# Designing a minibinder against a PEP-CTERM sorting domain-containing protein

The target was a PEP-CTERM sorting domain-containing protein from Phycisphaerales.

Target sequence: MTMRWRGLLAIVVLSAAAGARAQVIYNEFVQGDISDDRFLPTALVLSEGSNILLGFMAGAQGPTVDLDYFSITIPAGLQLDQIILTGYFSQDPVAFLAIQPGPIFPNDPLTVEPGDLMGWTHLEVGQVGLDVLAIMGTQGQGFIPPLPAGVYTFWAQQLGEPTDYTLDFVVTPAPGSAALLGAGGVFACRRRRA

Starting minibinder: METRKVTGKLKKENGNASAPLYPIYLDKDKESIEDALDRIADFFLFDSFEYEQEGNKVTAYFEKSGDKPQRFIATLTIED

Predicted structure:
Amino acid sequence: MTMRWRGLLAIVVLSAAAGARAQVIYNEFVQGDISDDRFLPTALVLSEGSNILLGFMAGAQGPTVDLDYFSITIPAGLQLDQIILTGYFSQDPVAFLAIQPGPIFPNDPLTVEPGDLMGWTHLEVGQVGLDVLAIMGTQGQGFIPPLPAGVYTFWAQQLGEPTDYTLDFVVTPAPGSAALLGAGGVFACRRRRA
Amino acid sequence: METRKVTGKLKKENGNASAPLYPIYLDKDKESIEDALDRIADFFLFDSFEYEQEGNKVTAYFEKSGDKPQRFIATLTIED
């Protein structure tokens, strides 16, 4: 093999760009209702690229609001860059999404104060196509995206009418990660033809 | 210019859950609590409201018409 580092360098660049992909990680219309138990959220594992959740919030039946709790796991070496609201269909233009660190949502949905949440946002029909993760970080305790590897639990609800929503969790390599293919490809010398 | 911050939560009447509201900043000289309630009503498409106030605490009752009329309650705190 006479190829030197320049060929492997090109592979590293292509691999970094090609690492992004899109897949539906949960479809509530096929896989069943997302958990209404904040201590047993539906667990979702993210991978690099777009991770699409097709969700449904039933809204209220009389005074009782249907609550949805799901957790995400962001693998080591990766980070959550964005959450894009890619779809919203409802008679009610406003729904709600909150985040807490860890594998459960510890807060009581009735009594929680806004400042007790790591972050939160309303989900709005006008936000379709926009990143809501940055907005979430401006509310509650606050944070600055991207979110590092780990487990985070979300609370989703609609106080009013049934709502179909789609979220795209955009996951990218973390800076300085050994999992970045650039590190391996930059040291393409190990593939010398010598 | 002096501003007054309004924070709070919204829930369905007799409901099991609430949702935080975005903070509302009022011009202390030109805007009142009714202006904050108007913004909330516009945002959620509520038709009307009534409210009561005790000190810096406000309880607002919003009506939303439709096939089935709905009532929502906001519990608000006026800060600063």

Nothing here was measured: both the structures and the effects on binding came from a prediction model.

## The binder's second strand and its surroundings

Computed for S18L/P20F/Q70R: about the same binding as the starting design, which remained the baseline. In the binder's second strand, P20 had rested against the target's F96, P114 and W120. The larger phenylalanine also reached V112, E113 and L117 of that mostly hydrophobic patch. Binder L18 traded serine's side-chain hydrogen bonds for packing against target L110 and T111, and R70 formed a salt bridge with target E161. Gains may have been offset by losses, which included binder K9's hydrogen bond to target V112.

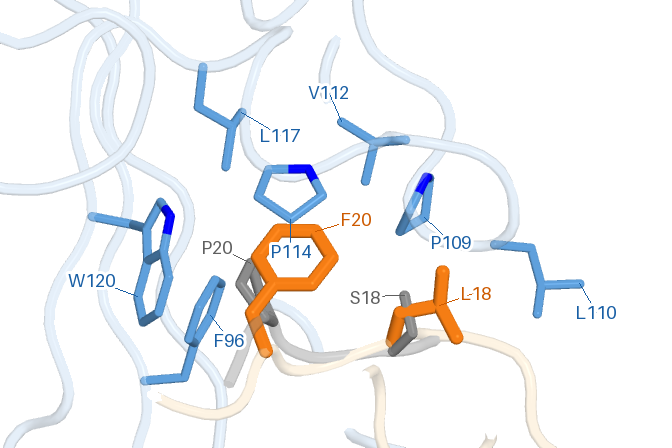
P20F and S18L near target F96, L110 and W120, with old side chains gray, new ones orange and target residues blue. Dashes in these pictures mark polar contacts in a single prediction; the text goes by what most predictions agree on, which may be fewer bonds.

From what the model said, N16F/P20I/Y22R/Q70R likely diminished binding greatly. In the baseline, the binder's loop residue N16 hydrogen-bonded to the backbone of target V65, while Y22 lay against target W120, H122 and Q139. The variant could not be placed reliably on the target, leaving the responsible substitution unknown.

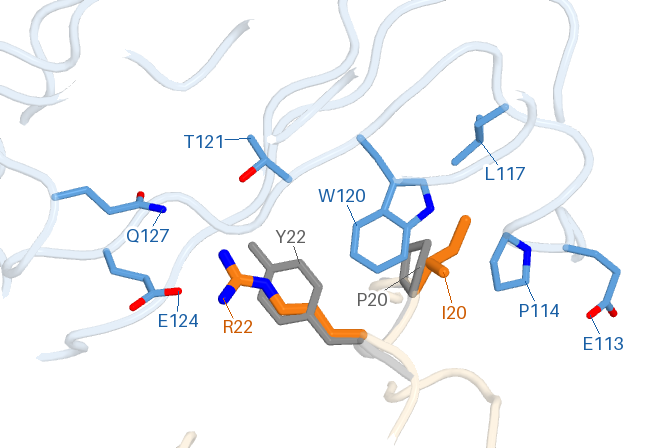
Y22R and P20I laid onto the baseline pose, near target P114, W120 and T121.

The L10R variant probably bound the target much worse, by the model's estimate. L10, in the binder's first strand, had packed against target L159, and with arginine there was no dependable pose. A charged side chain is plausibly a poor partner for that leucine.

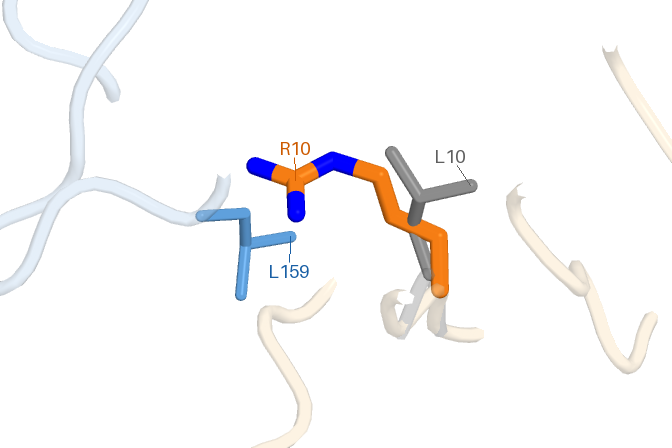
L10R laid onto the baseline pose beside target L159.

The N16M variant was predicted to be a much weaker binder than the baseline. Asparagine had touched target T64 and V65, making a side-chain hydrogen bond that methionine cannot reproduce. It may also have helped shape the binder's loop, but the modelled complex was too uncertain to show what changed.

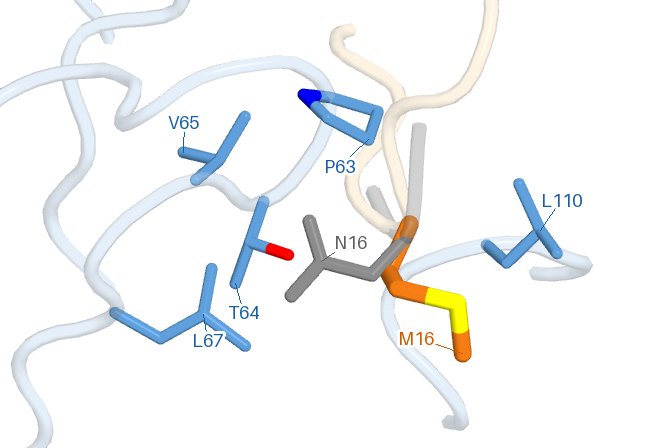
N16M overlaid on the baseline pose near target T64 and V65.

Computed for P20Q/L21I/F72L: much weaker binding. Glutamine put a polar group where binder P20 had met target F96, P114 and W120. Binder L21 had only grazed the target, while F72 had leaned on target L159. Polarity in a hydrophobic patch is one possible cause, although no clear pose emerged to support it.

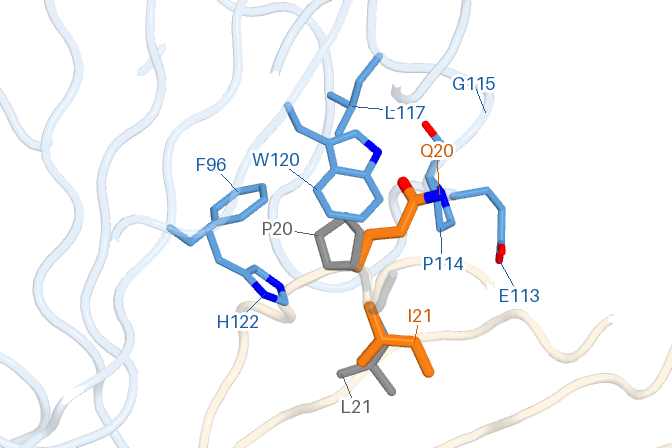
P20Q and L21I overlaid on the baseline pose near target F96, P114 and W120.

## The binder's helix and the hydrophobic patch

According to the model, P20F/R39A/L45G/R71Y likely diminished binding. Binder F20 again spread across the patch around target W120, and positions 39 and 71 had no lasting target contact before or after. L45G removed packing against target P93 just beyond the binder's helix. That loss, or glycine's flexibility, could have contributed.

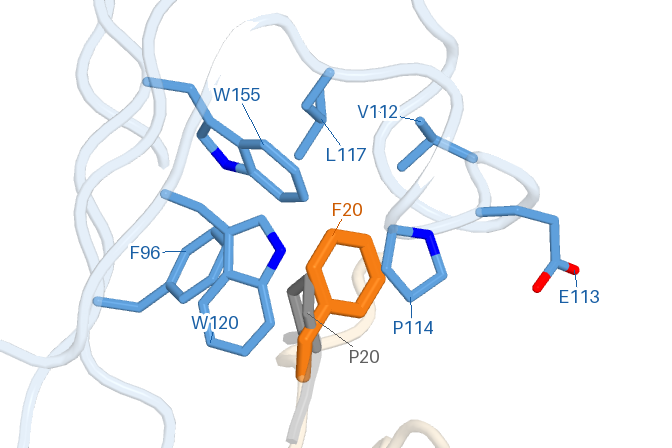
P20F among target F96, V112, P114, L117 and W120.

The P20F/D29E/F43H variant probably bound better, as modelled, and became the new baseline. Binder F20 made the same broad contacts, and position 29 had no steady contact either way. In the helix, F43 had packed against target V94, H122 and E124. Histidine kept the V94 and E124 packing and added a hydrogen bond to E124. A polar ring plausibly suits this acidic neighbour, but none of the three substitutions was tested alone.

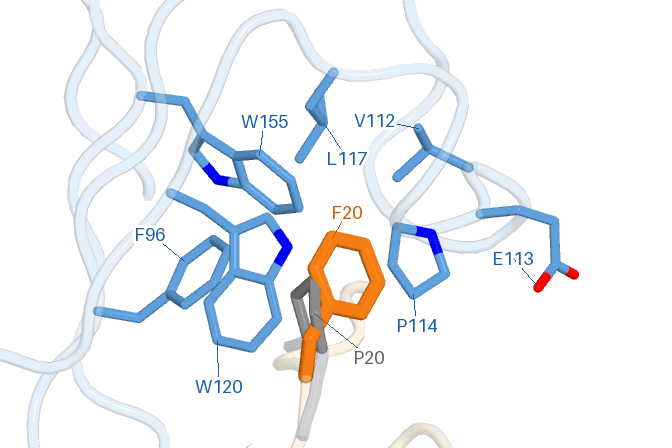
P20F with target F96, L117, W120 and W155.

## The first strand and the interface loops

The K12R variant was a stronger predicted binder than the baseline, and the substitution was carried forward. In the binder's first strand, lysine had touched target A60 and G62 and hydrogen-bonded to the G62 backbone. Arginine kept that bond, added another to the backbone of target L159, and packed against A60, P63 and V65. Its broad guanidinium group apparently let it bridge separate target loops.

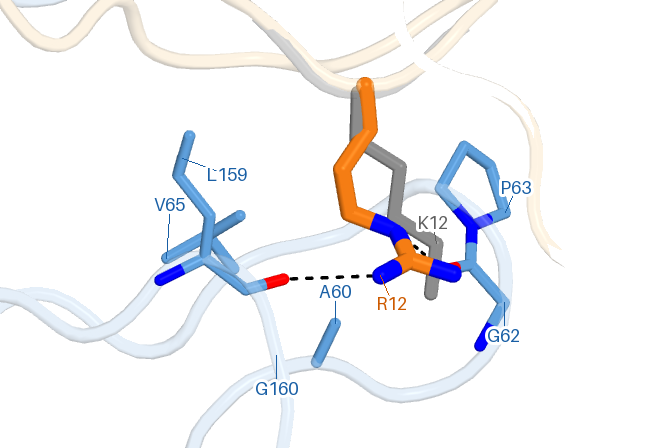
K12R among target A60, G62, P63, V65 and L159.

Computed for K9Y/R12V/E13H/N16D: much weaker binding. Binder Y9 still touched target E113 and P114, but lacked lysine's salt bridge to E113 and hydrogen bond to the V112 backbone. Binder V12 offered packing without arginine's hydrogen bonds, position 13 remained marginal, and D16 still bonded to the backbone of target V65. The lost polar contacts along the first strand may have mattered, though the effects could not be separated.

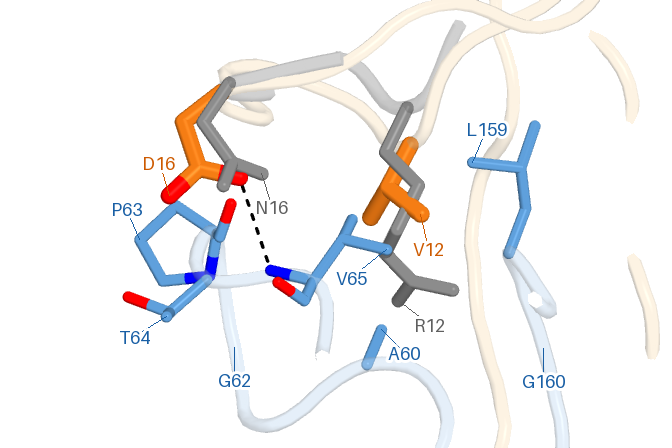
R12V and N16D near target A60, P63, T64, V65 and L159.

The model suggested that L45F likely had little effect on binding, so the baseline kept leucine. Both side chains rested on target P93 from the loop after the binder's helix, and the larger ring found no additional partner.

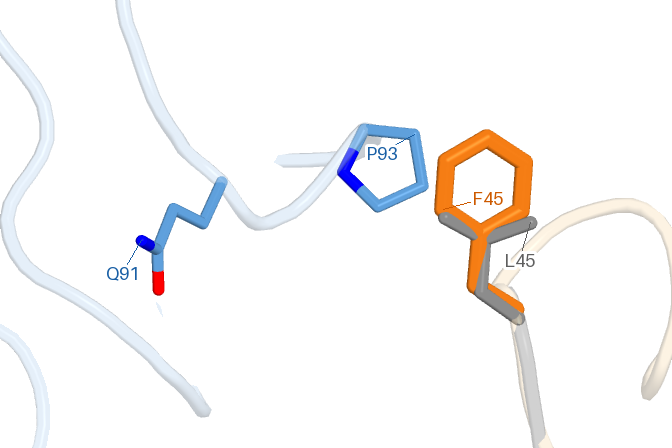
L45F beside target Q91 and P93.

## The second strand and its flanking loops

The N16Q/S18Y/F20L/P23L variant probably bound far worse, going by the prediction. The binder shifted on the target. Its Q16 lost the hold on target T64 and V65, and Y18 no longer paired with the P109 backbone. Binder L20 kept only F96 from phenylalanine's patch and touched target L159. New packing by L23 against target W120 and Q139 evidently did not make up for the rearrangement.

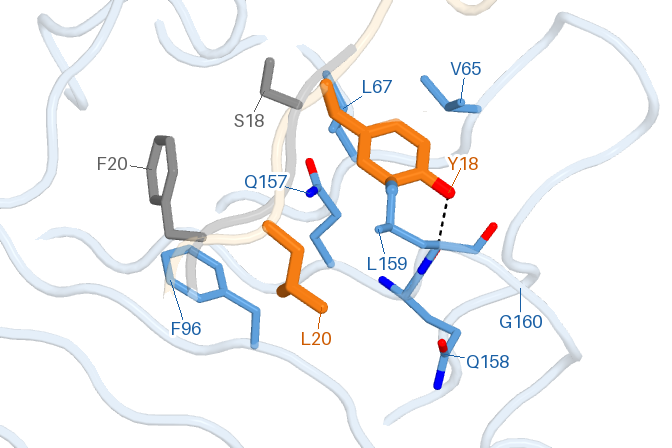
F20L and S18Y near target V65, F96, Q157 and L159, with the old binder laid onto the new pose.

The A17L/F20Y/L21R/P23V variant was expected to be a much weaker binder than the baseline. Binder A17 had touched target P109, while L21 and P23 made only glancing contact. Tyrosine's hydroxyl may fit poorly in the patch occupied by F20, and R21 brought a charge close by. Without a trustworthy pose, both explanations remain guesses.

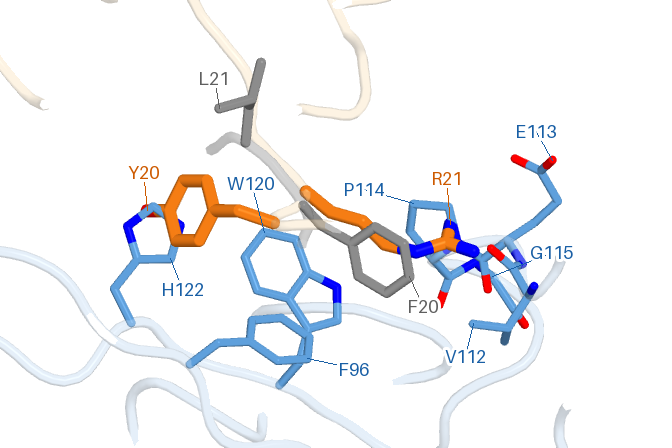
F20Y and L21R laid onto the baseline pose near target F96, P114, W120 and H122.

Computed for G15Y: much weaker binding. The binder's loop glycine had hardly met the target, whereas tyrosine packed against target A60 and G62 through V65. It also hydrogen-bonded to the G62 backbone, while binder R12 lost that bond and its packing against P63 and V65. The ring thus largely displaced existing contacts, and it may have strained a loop suited to glycine.

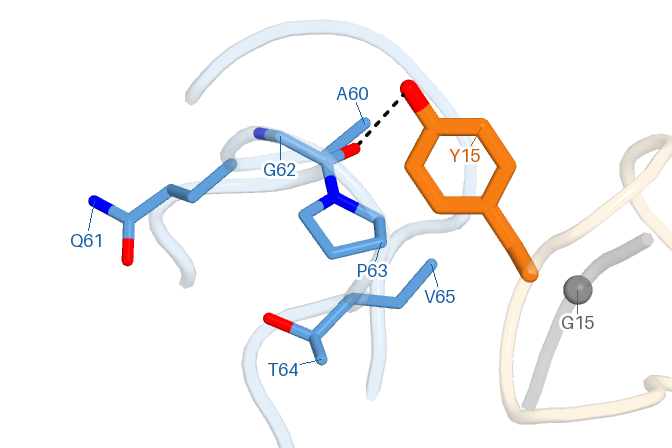
G15Y against the target stretch from A60 to V65.

From what the model said, G15A/S18W/K64R likely diminished binding. Binder A15 stayed peripheral, W18 kept its backbone hydrogen bonds but lost serine's bond to target L110, and R64 preserved the salt bridge to target D92. Elsewhere, binder K9 and R12 lost hydrogen bonds to target V112 and G62, respectively. Added bulk around the loop may have disturbed the first strand.

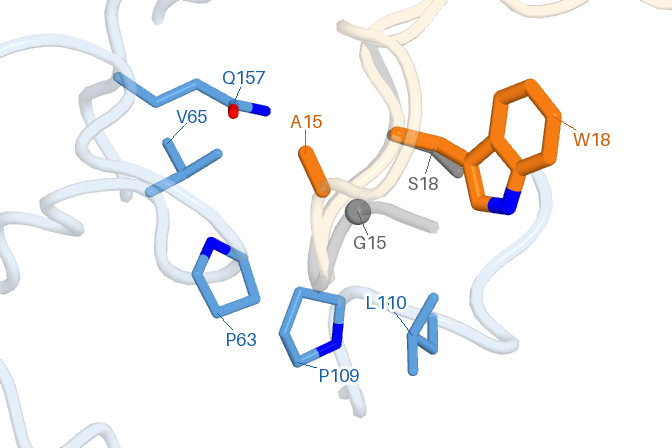
S18W and G15A near target P63, P109, L110 and Q157.

## The sheet facing target D92, L159 and E113

The K64Y variant probably bound much worse, according to the model. K64, in the binder's fifth strand, had formed a salt bridge with target D92. Neutral tyrosine could not replace it and merely brushed target E161, while binder R12 also lost contact with target P63. This single substitution suggested that positive charge matters at position 64.

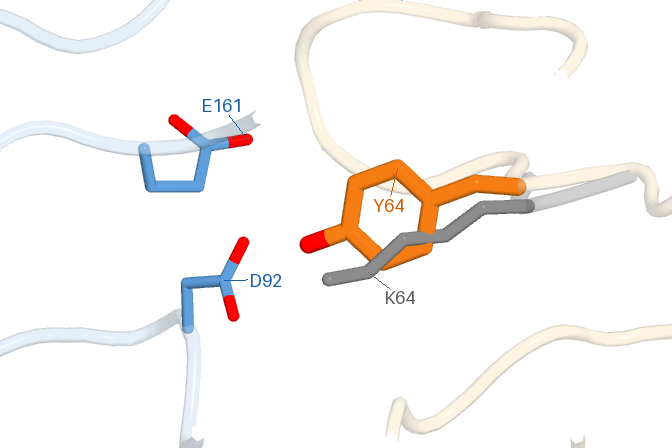
K64Y with target D92 and E161.

The L10V/R12V/F72V variant was a far weaker predicted binder than the baseline. All three binder side chains shrank near target L159. V10 scarcely reached it, V72 lost what slight contact phenylalanine had, and V12 packed against it without arginine's hydrogen bonds. Together, the valines seem to have been too short to cover this surface well.

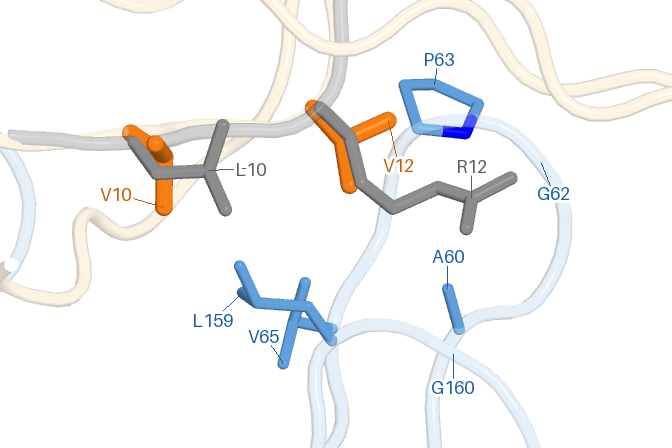
R12V and L10V near target A60, P63 and L159.

Computed for R12N/S18V/A19I/L45A: tighter binding, making this variant the new baseline. In the binder's second strand, I19 kept alanine's contacts with target F96 and L159 and added Q157. Binder N12 exchanged arginine's wider network for packing and a hydrogen bond at target A60, while A45 still touched target P93. Position 18 lost its hydrogen bonds, as did N16 with target V65, but binder H43 gained one to target H122. Fuller hydrophobic packing by I19 might have outweighed the losses, though no variant isolated it.

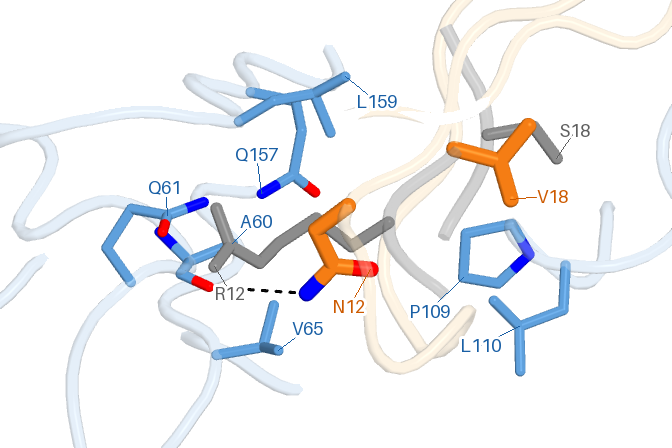
R12N and S18V near target A60, P109, L110 and L159.

The model indicated that K9R likely had little effect on binding, and lysine was retained. Both residues formed a salt bridge with target E113 and a hydrogen bond to the V112 backbone, so either positive side chain appeared to serve.

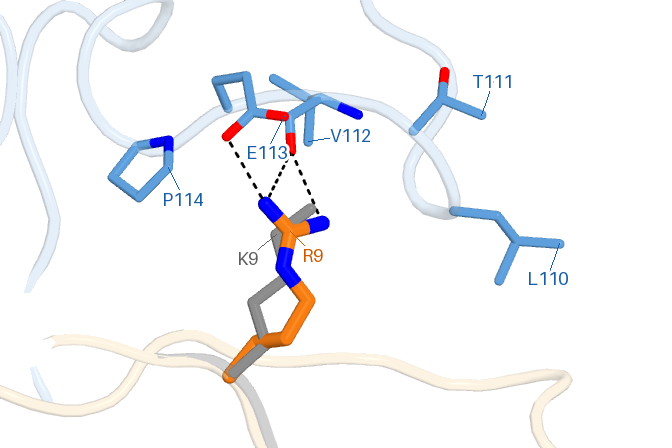
K9R beside target V112, E113 and P114.

## What the target wants from a binder

The best design carried K12N/S18V/A19I/P20F/D29E/F43H/L45A relative to the start. It was predicted to bind far better than the starting design, with a confidently modelled interface.

Final sequence: METRKVTGKLKNENGNAVIFLYPIYLDKEKESIEDALDRIADHFAFDSFEYEQEGNKVTAYFEKSGDKPQRFIATLTIED

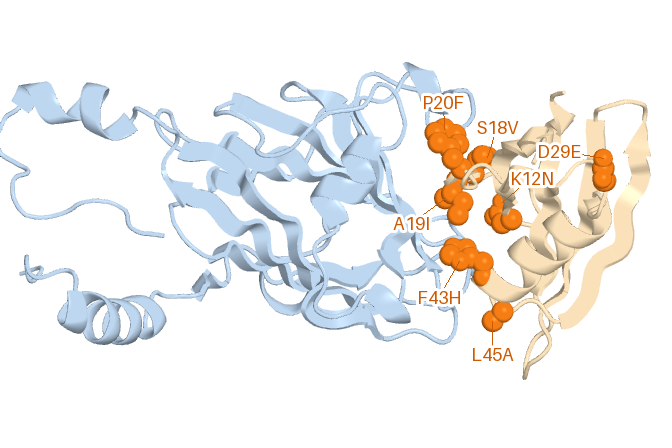
The final complex, with the target pale blue, the binder pale orange and side chains that differ from the start as orange spheres.

The predictions favored a hydrophobic centre on the binder's second strand, with I19 against target F96 and L159, and F20 across F96, P114, L117 and W120. Beside it, binder Y22 and H43 supplied rings able to hydrogen-bond around target H122, and F44 covered target V94. I19, F20 and H43 all arrived with other substitutions, so the evidence supports them in combination.

Around that centre, the model favored positive charges facing the target's acidic residues: lysine or arginine at binder position 9 for E113, and lysine at 64 for D92. It also favored keeping L10 against target L159, and G15 and N16 in the binder's loop. At position 12, the better designs had a side chain that could hydrogen-bond to the target backbone near A60, either arginine or, alongside other changes, asparagine. Position 45 was more permissive, with leucine, phenylalanine and alanine all reaching target P93.

The predictions argued against arginine at binder position 10, a bulky ring at 15, methionine at 16 and tyrosine in place of the charge at 64. Every variant with a polar side chain at 20 or valine at 12 also fared poorly, though always with other substitutions present. Extra contacts at one position did not ensure better predicted binding, so each substitution is best judged by what happens across the whole interface.